Interviewer: The target is a SycD/LcrH family type III secretion chaperone from Sutterellaceae: MAQEGSLLLSNEQLRQLIAGLMDGQTVARVTGVSDETLESMYALAHGLYTSGSHHDAQVVFQALCVYNPNDYRFWMGLAGSRQALEQYAAAIDAYQMAAVSTQLSTPEPFLFAARCLLKLGRKDDAVIAIKALLKLGDSADPRHTEIHNKAKALLALLEKED

The starting design is a 94-residue minibinder: MSLKELVREKLEELMEKNKDDEDYDEELDEEILDLVDEIFDEFDDEEDEEEAFFLLAKVLGVIYVRSGGRKGGGDRDIRDFIFFLIDIYLEYRR

Structure prediction before any mutation:
Amino acid sequence: MAQEGSLLLSNEQLRQLIAGLMDGQTVARVTGVSDETLESMYALAHGLYTSGSHHDAQVVFQALCVYNPNDYRFWMGLAGSRQALEQYAAAIDAYQMAAVSTQLSTPEPFLFAARCLLKLGRKDDAVIAIKALLKLGDSADPRHTEIHNKAKALLALLEKED
Amino acid sequence: MSLKELVREKLEELMEKNKDDEDYDEELDEEILDLVDEIFDEFDDEEDEEEAFFLLAKVLGVIYVRSGGRKGGGDRDIRDFIFFLIDIYLEYRR
């Protein structure tokens, strides 16, 4: 039976979302929006972001995330737009989804989330996030090592301020 | 313990912590637990539990983005899920 209460989706809508994410039947594919169209939207959102139109960039990135929630770039763009708008709590949520989109294989989104937590005055939460991200990723990957080094430096500064 | 059991355990701990909040929403908690069960039941083997875990996280994330975020006070907040997600996954992979 459909429930539109707490989760805001009927059972049919929920089953459709689940099936879409499992089988690549994303909202984009079901509605006929091509990968080429998604790439054009991404280019637009990126251009809006780099030109400083962060509110408009956010709108387009949010649509992209709904159309295809599996694309890391879309979530990172949404998060970056929200962060530029000083919407730090909302940025953290999008960074979380960026990490999920890679199955927690990269520590990068968590470093950005920790910085947003600091902007919110949530120092203890930022320390927790940094310590956790140091357990993610692959030490053989220099991109992950760079993130880990930045995280260690930030952690050292935060623990001295106690 | 299995990843499903760990996810349920962590969610139930959070739900128990929140029970005394003025804004506690028992119906939401029940719906989330039902979603966990439904998603993990889509997978036949224990080796697919990581796939179910990330599917659950994606479903919750899309719901959150479509809703424009939650309004209200001390209710369970999907936005704090990032730390529970990290803790759940790291504990599982230990």

How does it sit?

Designer: Binder helix 2 runs along target L7, L14, I18 and M22. Helix 3 reaches target P69, W75 and V100, and helix 4 meets target D93, L104 and L136. All structures and outcomes here are computed, not measured in a lab.

Interviewer: Would R79W with I82R be expected to raise or lower binding?

Designer: Neither, most likely. W79 gives up arginine's contact with target D93, and the new arginine only grazes D93 and Q96. Binder E38's salt bridge to target R15 also goes, at no evident net cost.

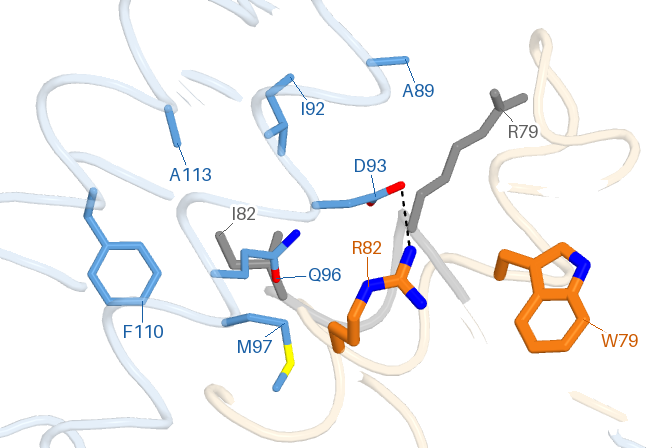
I82R and R79W near target D93 and Q96, with old side chains gray, new ones orange and target residues blue. Throughout, dashed lines are the polar contacts of just the one model drawn; the description keeps to bonds found in a majority of the models.

Interviewer: Do D25H, I63M and S67F favour binding or disfavour it?

Designer: They strongly disfavour it in the prediction, leaving no reliable pose. I63 normally rests against target L7 and L9, with S67 beside L8. Flexible methionine or bulky phenylalanine may fit poorly there.

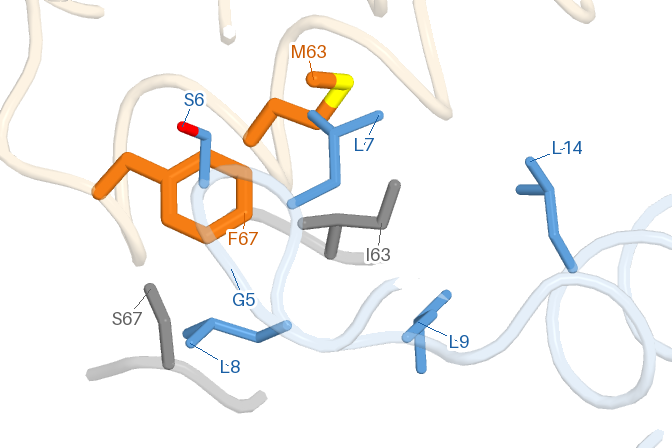
S67F and I63M on the earlier pose, near target L7, L8 and L9.

Interviewer: What do E31R and L90Y do?

Designer: They weaken predicted binding. R31 trades packing on target S6 and L7, and a hydrogen bond to L7's backbone, for a bond to L9's backbone. Y90 leaves target A132 and L136 for K135. Either exchange could be costly.

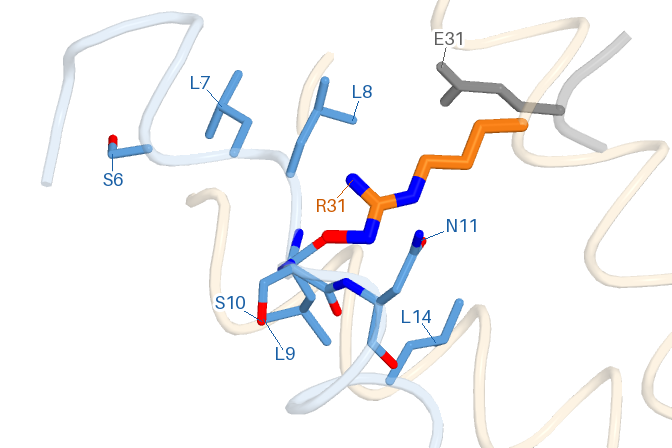
E31R near target S6, L7 and L9.

Interviewer: Would E27K, A57M and Y64I make a stronger or weaker candidate?

Designer: Neither; the model finds it equivalent. M57 meets target V100 as alanine does. I64 loses tyrosine's hydrogen bond to target D93, so that bond is either dispensable or offset by new packing elsewhere.

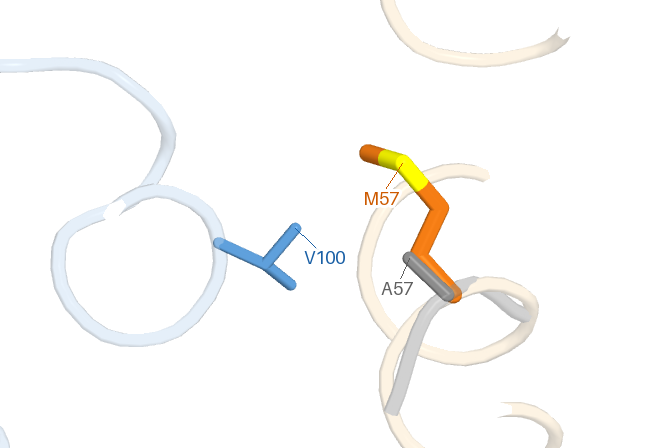
A57M beside target V100.

Interviewer: Is E31A with L35S predicted to raise or lower binding?

Designer: Lower it, most likely. A31 loses hold of target S6 and L7, small polar S35 hardly reaches target L14, and the pose moves. Helix 2 seems to need the reach of the original side chains.

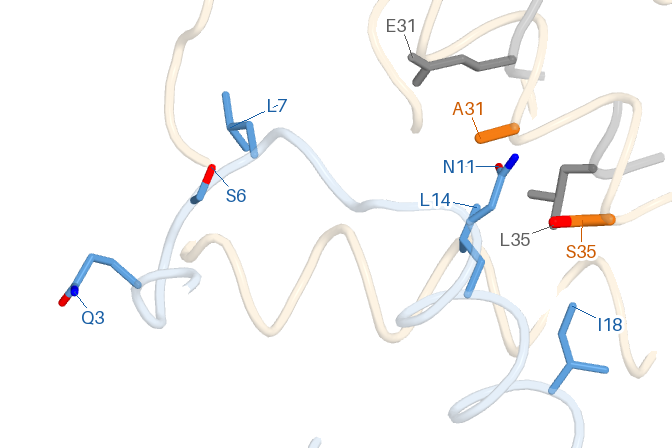
E31A and L35S near target S6, L7 and L14.

Interviewer: Do G68Y and L90I favour binding?

Designer: They do in the prediction, and this becomes the current lead. Y68 lies against target R82 and A90, where glycine makes no lasting contact. I90 touches target A132 and L136 more lightly than leucine. The added ring is the likelier cause, though neither change is tested alone.

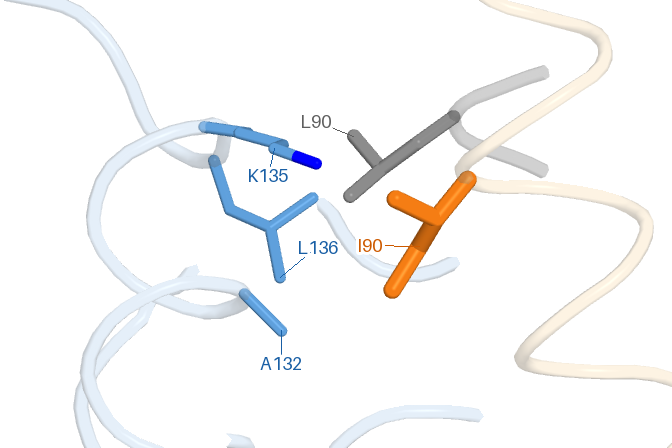
L90I near target A132, K135 and L136.

Interviewer: What do D25Q, K58R and R93E do to that lead?

Designer: They sharply weaken predicted binding, and the pose becomes uncertain. K58 hydrogen-bonds to target N70, where arginine's broader tip may not fit. R93E also reverses a charge near target L104 and L136.

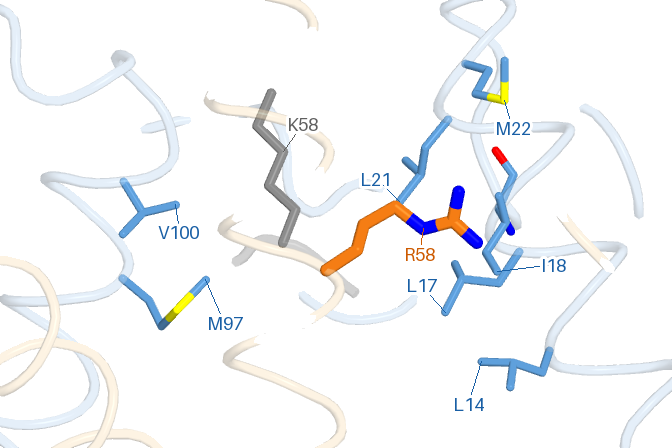
K58R on the earlier pose, near target L21, M97 and V100.

Interviewer: Stronger or weaker with E38K, V65A and I78H?

Designer: Much weaker, the model suggests. K38 exchanges the salt bridge with target R15 for a hydrogen bond to N11. A65 loses valine's contacts with target Q62, V66 and W75, and H78 leaves L7. The binder shifts, perhaps for want of valine's nonpolar bulk.

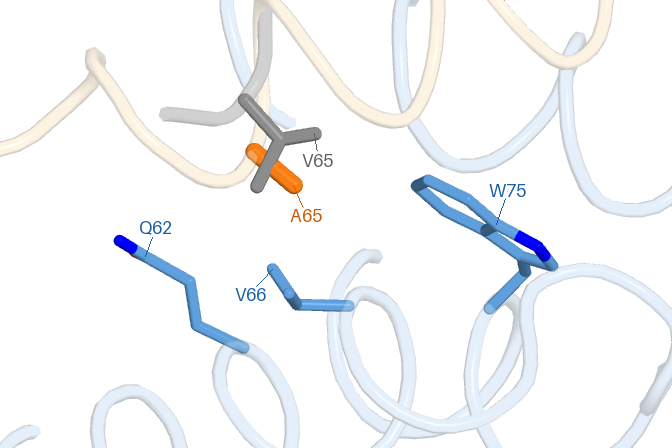
V65A near target Q62, V66 and W75.

Interviewer: Would L55F, A57K and G74F be expected to raise or lower binding?

Designer: Lower it greatly, most likely; no dependable pose emerges. A ring may crowd L55's place against target L21 and M22, while K57 brings charge to nonpolar target V100.

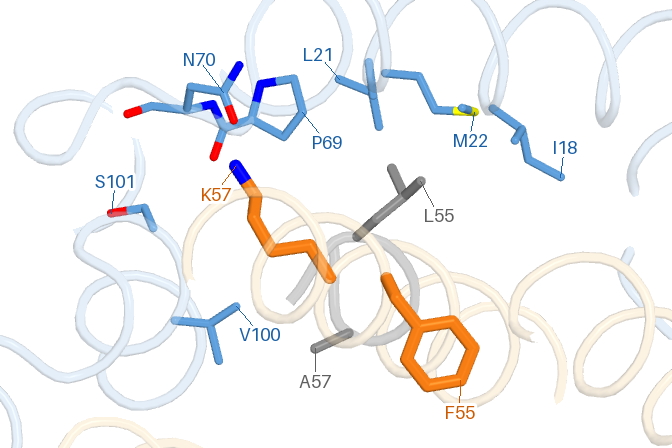
A57K and L55F on the earlier pose, near target L21, M22 and V100.

Interviewer: Do F54E, R66I and R70Y favour or disfavour binding?

Designer: They heavily disfavour it in the model, which cannot place the binder confidently. F54 covers target Q103 and L104, a job ill suited to charged glutamate. Branched isoleucine may also miss R66's contacts with target L9 and V66.

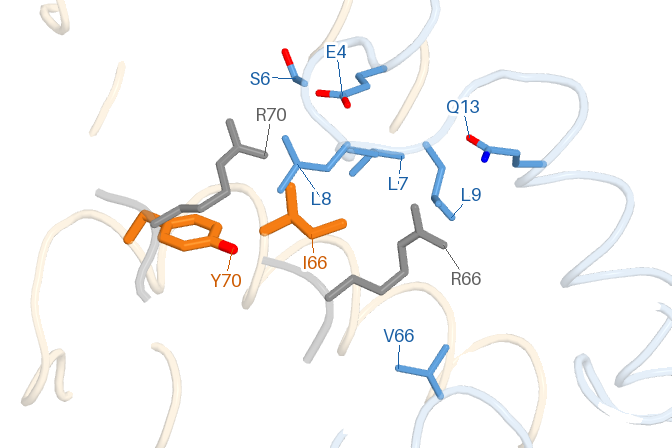
R66I and R70Y on the earlier pose, near target L8, L9 and V66.

Interviewer: What is the effect of F83Q with R93S?

Designer: Predicted binding falls steeply, with no trustworthy pose. F83 lies against target D93 and Q96, and glutamine lacks its broad flat face. Serine also gives up the length that lets R93 brush target L104 and L136.

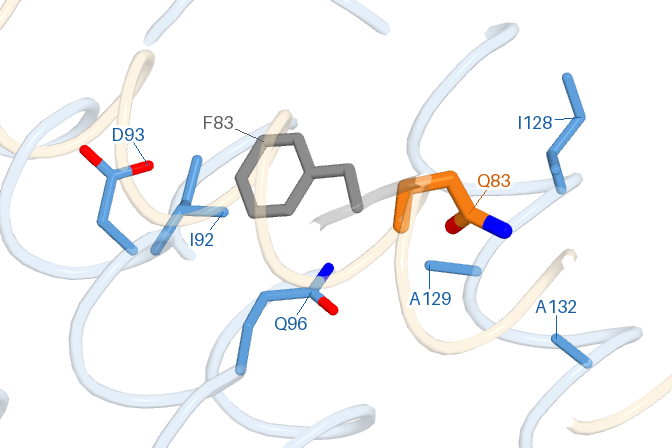
F83Q on the earlier pose, near target D93 and Q96.

Interviewer: Is a variant with L35A, E38V and K58Y stronger or weaker?

Designer: Far weaker by prediction, without a settled pose. It removes the side chains that cover target L14, pair with R15 and hydrogen-bond to N70, so the losses may add up.

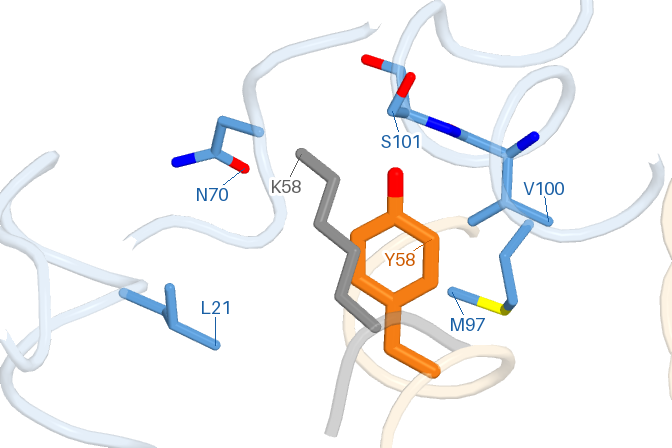
K58Y on the earlier pose, near target L21 and N70.

Interviewer: Are I32W and R66V predicted to raise or lower binding?

Designer: Lower it, most likely. The binder's new valine meets target Q62, V66 and W75 but loses L9. Neither W32 nor binder E31 holds target L7. Grip on the target's N-terminal loop may matter more than the added packing.

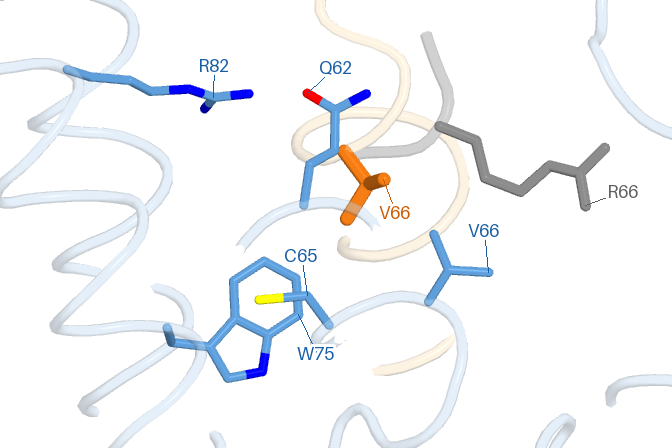
R66V near target Q62, V66 and W75, with the old binder laid onto the new pose.

Interviewer: Do Y89Q and R93A favour binding?

Designer: They strongly disfavour it computationally, leaving the pose unresolved. Y89 rests on target L104, with R93 nearby, so smaller side chains plausibly uncover that leucine.

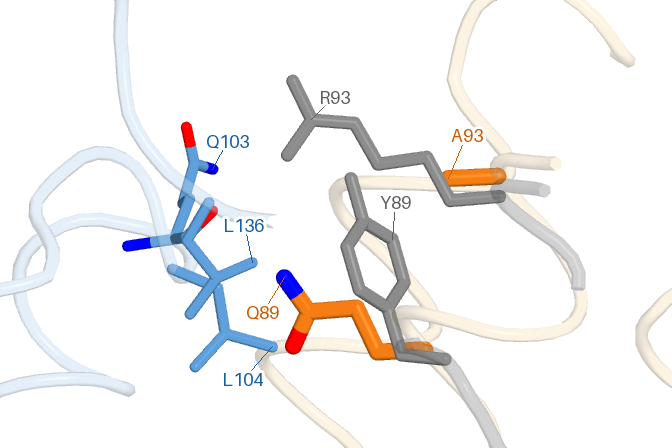
Y89Q and R93A on the earlier pose, near target L104 and L136.

Interviewer: What do E31D, I32E and E38H do?

Designer: They weaken modelled binding. D31 keeps the charge but loses the backbone hydrogen bonds to target S6 and L7, suggesting that length matters. E32 leaves target L7, and H38 forfeits the salt bridge to target R15.

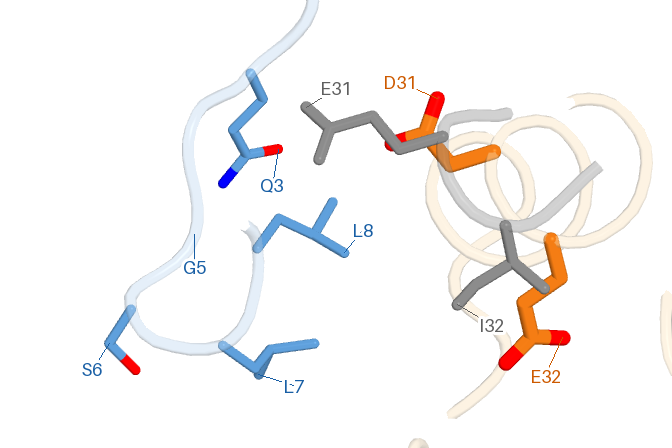
E31D and I32E near target S6 and L7.

Interviewer: Stronger or weaker with E27H, R66K and G74K?

Designer: Stronger, the model suggests, making this the current lead. K66 keeps contact with target L9, K74 brushes target S6, and H27 leaves it. Elsewhere, binder Y64 gains a hydrogen bond to target R82, and binder R79 a salt bridge to target D93. Those may explain the gain, but no single change can be credited.

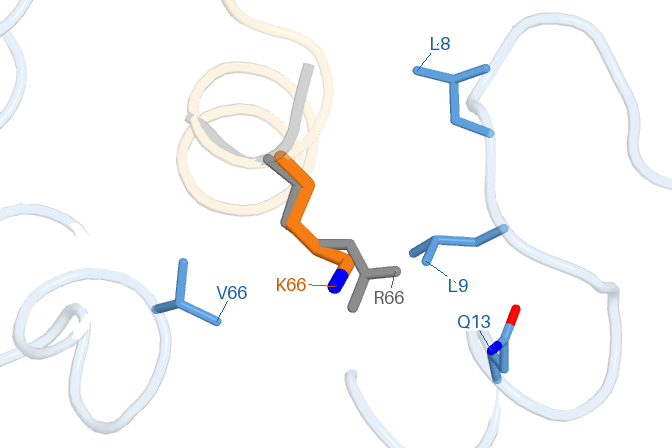
R66K near target L9 and V66.

Interviewer: Would L14F, L28F and A57L be expected to raise or lower binding?

Designer: Raise it, most likely, and the current lead takes all three. F28 still meets target S6 and L7, and L57 still meets V100. Binder F14 makes no lasting target contact, while F83 regains target D93. Larger nonpolar side chains may fill the space better, but these similar contacts explain little.

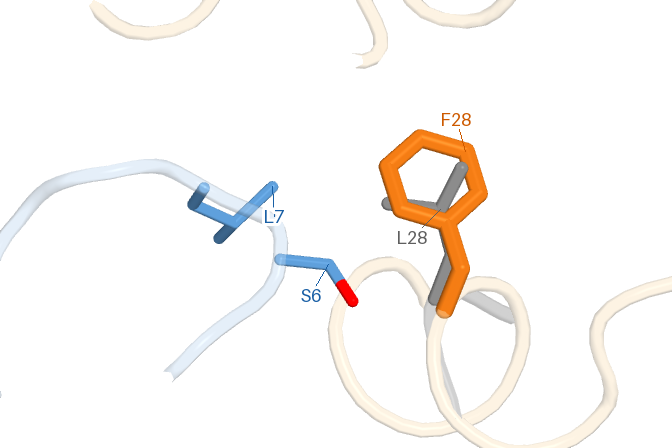
L28F beside target S6 and L7.

Interviewer: Do G61I, I86M and R93Q favour or disfavour binding?

Designer: They greatly disfavour it in the prediction, despite added packing. I61 reaches target P69 and V100, and M86 adds F110, while Q93 loses its light contacts. Hydrogen bonds from binder K58 to target N70 and binder Y64 to target R82 vanish. Bulk replacing glycine may displace helix 3.

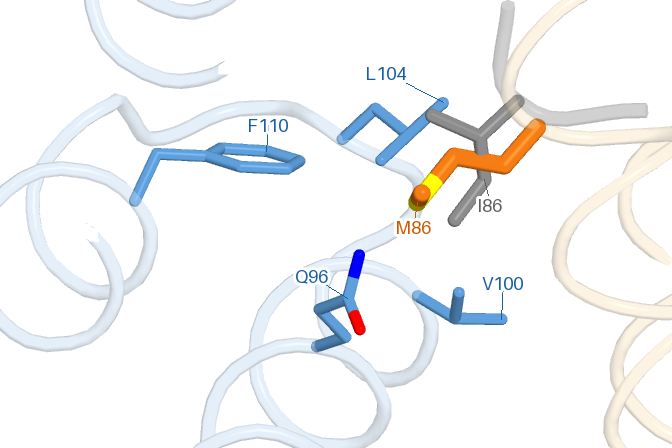
I86M near target Q96, V100, L104 and F110.

Interviewer: Which design comes out best overall?

Designer: The one carrying L14F, E27H, L28F, A57L, R66K, G68Y, G74K and L90I. It has a confident modelled interface and far better predicted binding than the start: MSLKELVREKLEEFMEKNKDDEDYDEHFDEEILDLVDEIFDEFDDEEDEEEAFFLLLKVLGVIYVKSYGRKGGKDRDIRDFIFFLIDIYIEYRR

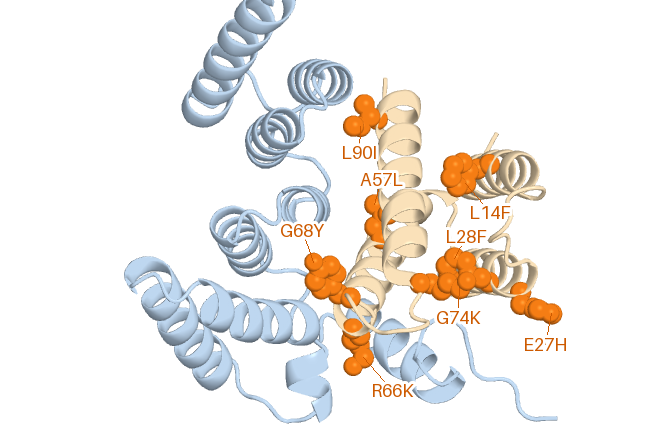
The final complex, with target pale blue, binder pale orange and changed side chains as orange spheres.

Interviewer: What does this target want from a binder?

Designer: The predictions favour nonpolar cover: binder F28 and I63 on target L7, L35 on target L14, L55 on target L21 and M22, L57 on target V100, and V65 on target W75. They favour aromatic rings too: binder F54 and Y89 on target L104, Y68 on target R82 and A90, and F83 on target Q96.

Long polar side chains complete the interface: binder E31 and K66 at the target's N-terminal loop, E38 at target R15, K58 at target N70, and R79 at target D93.

The predictions argue against shortening binder E31, L35 or V65, putting charge at 54 or 57, branching at 66, or adding bulk at 61. Every variant replacing binder K58 or R93 fares far worse, although R93 makes little contact. Since changes always come in groups, each preference remains an inference.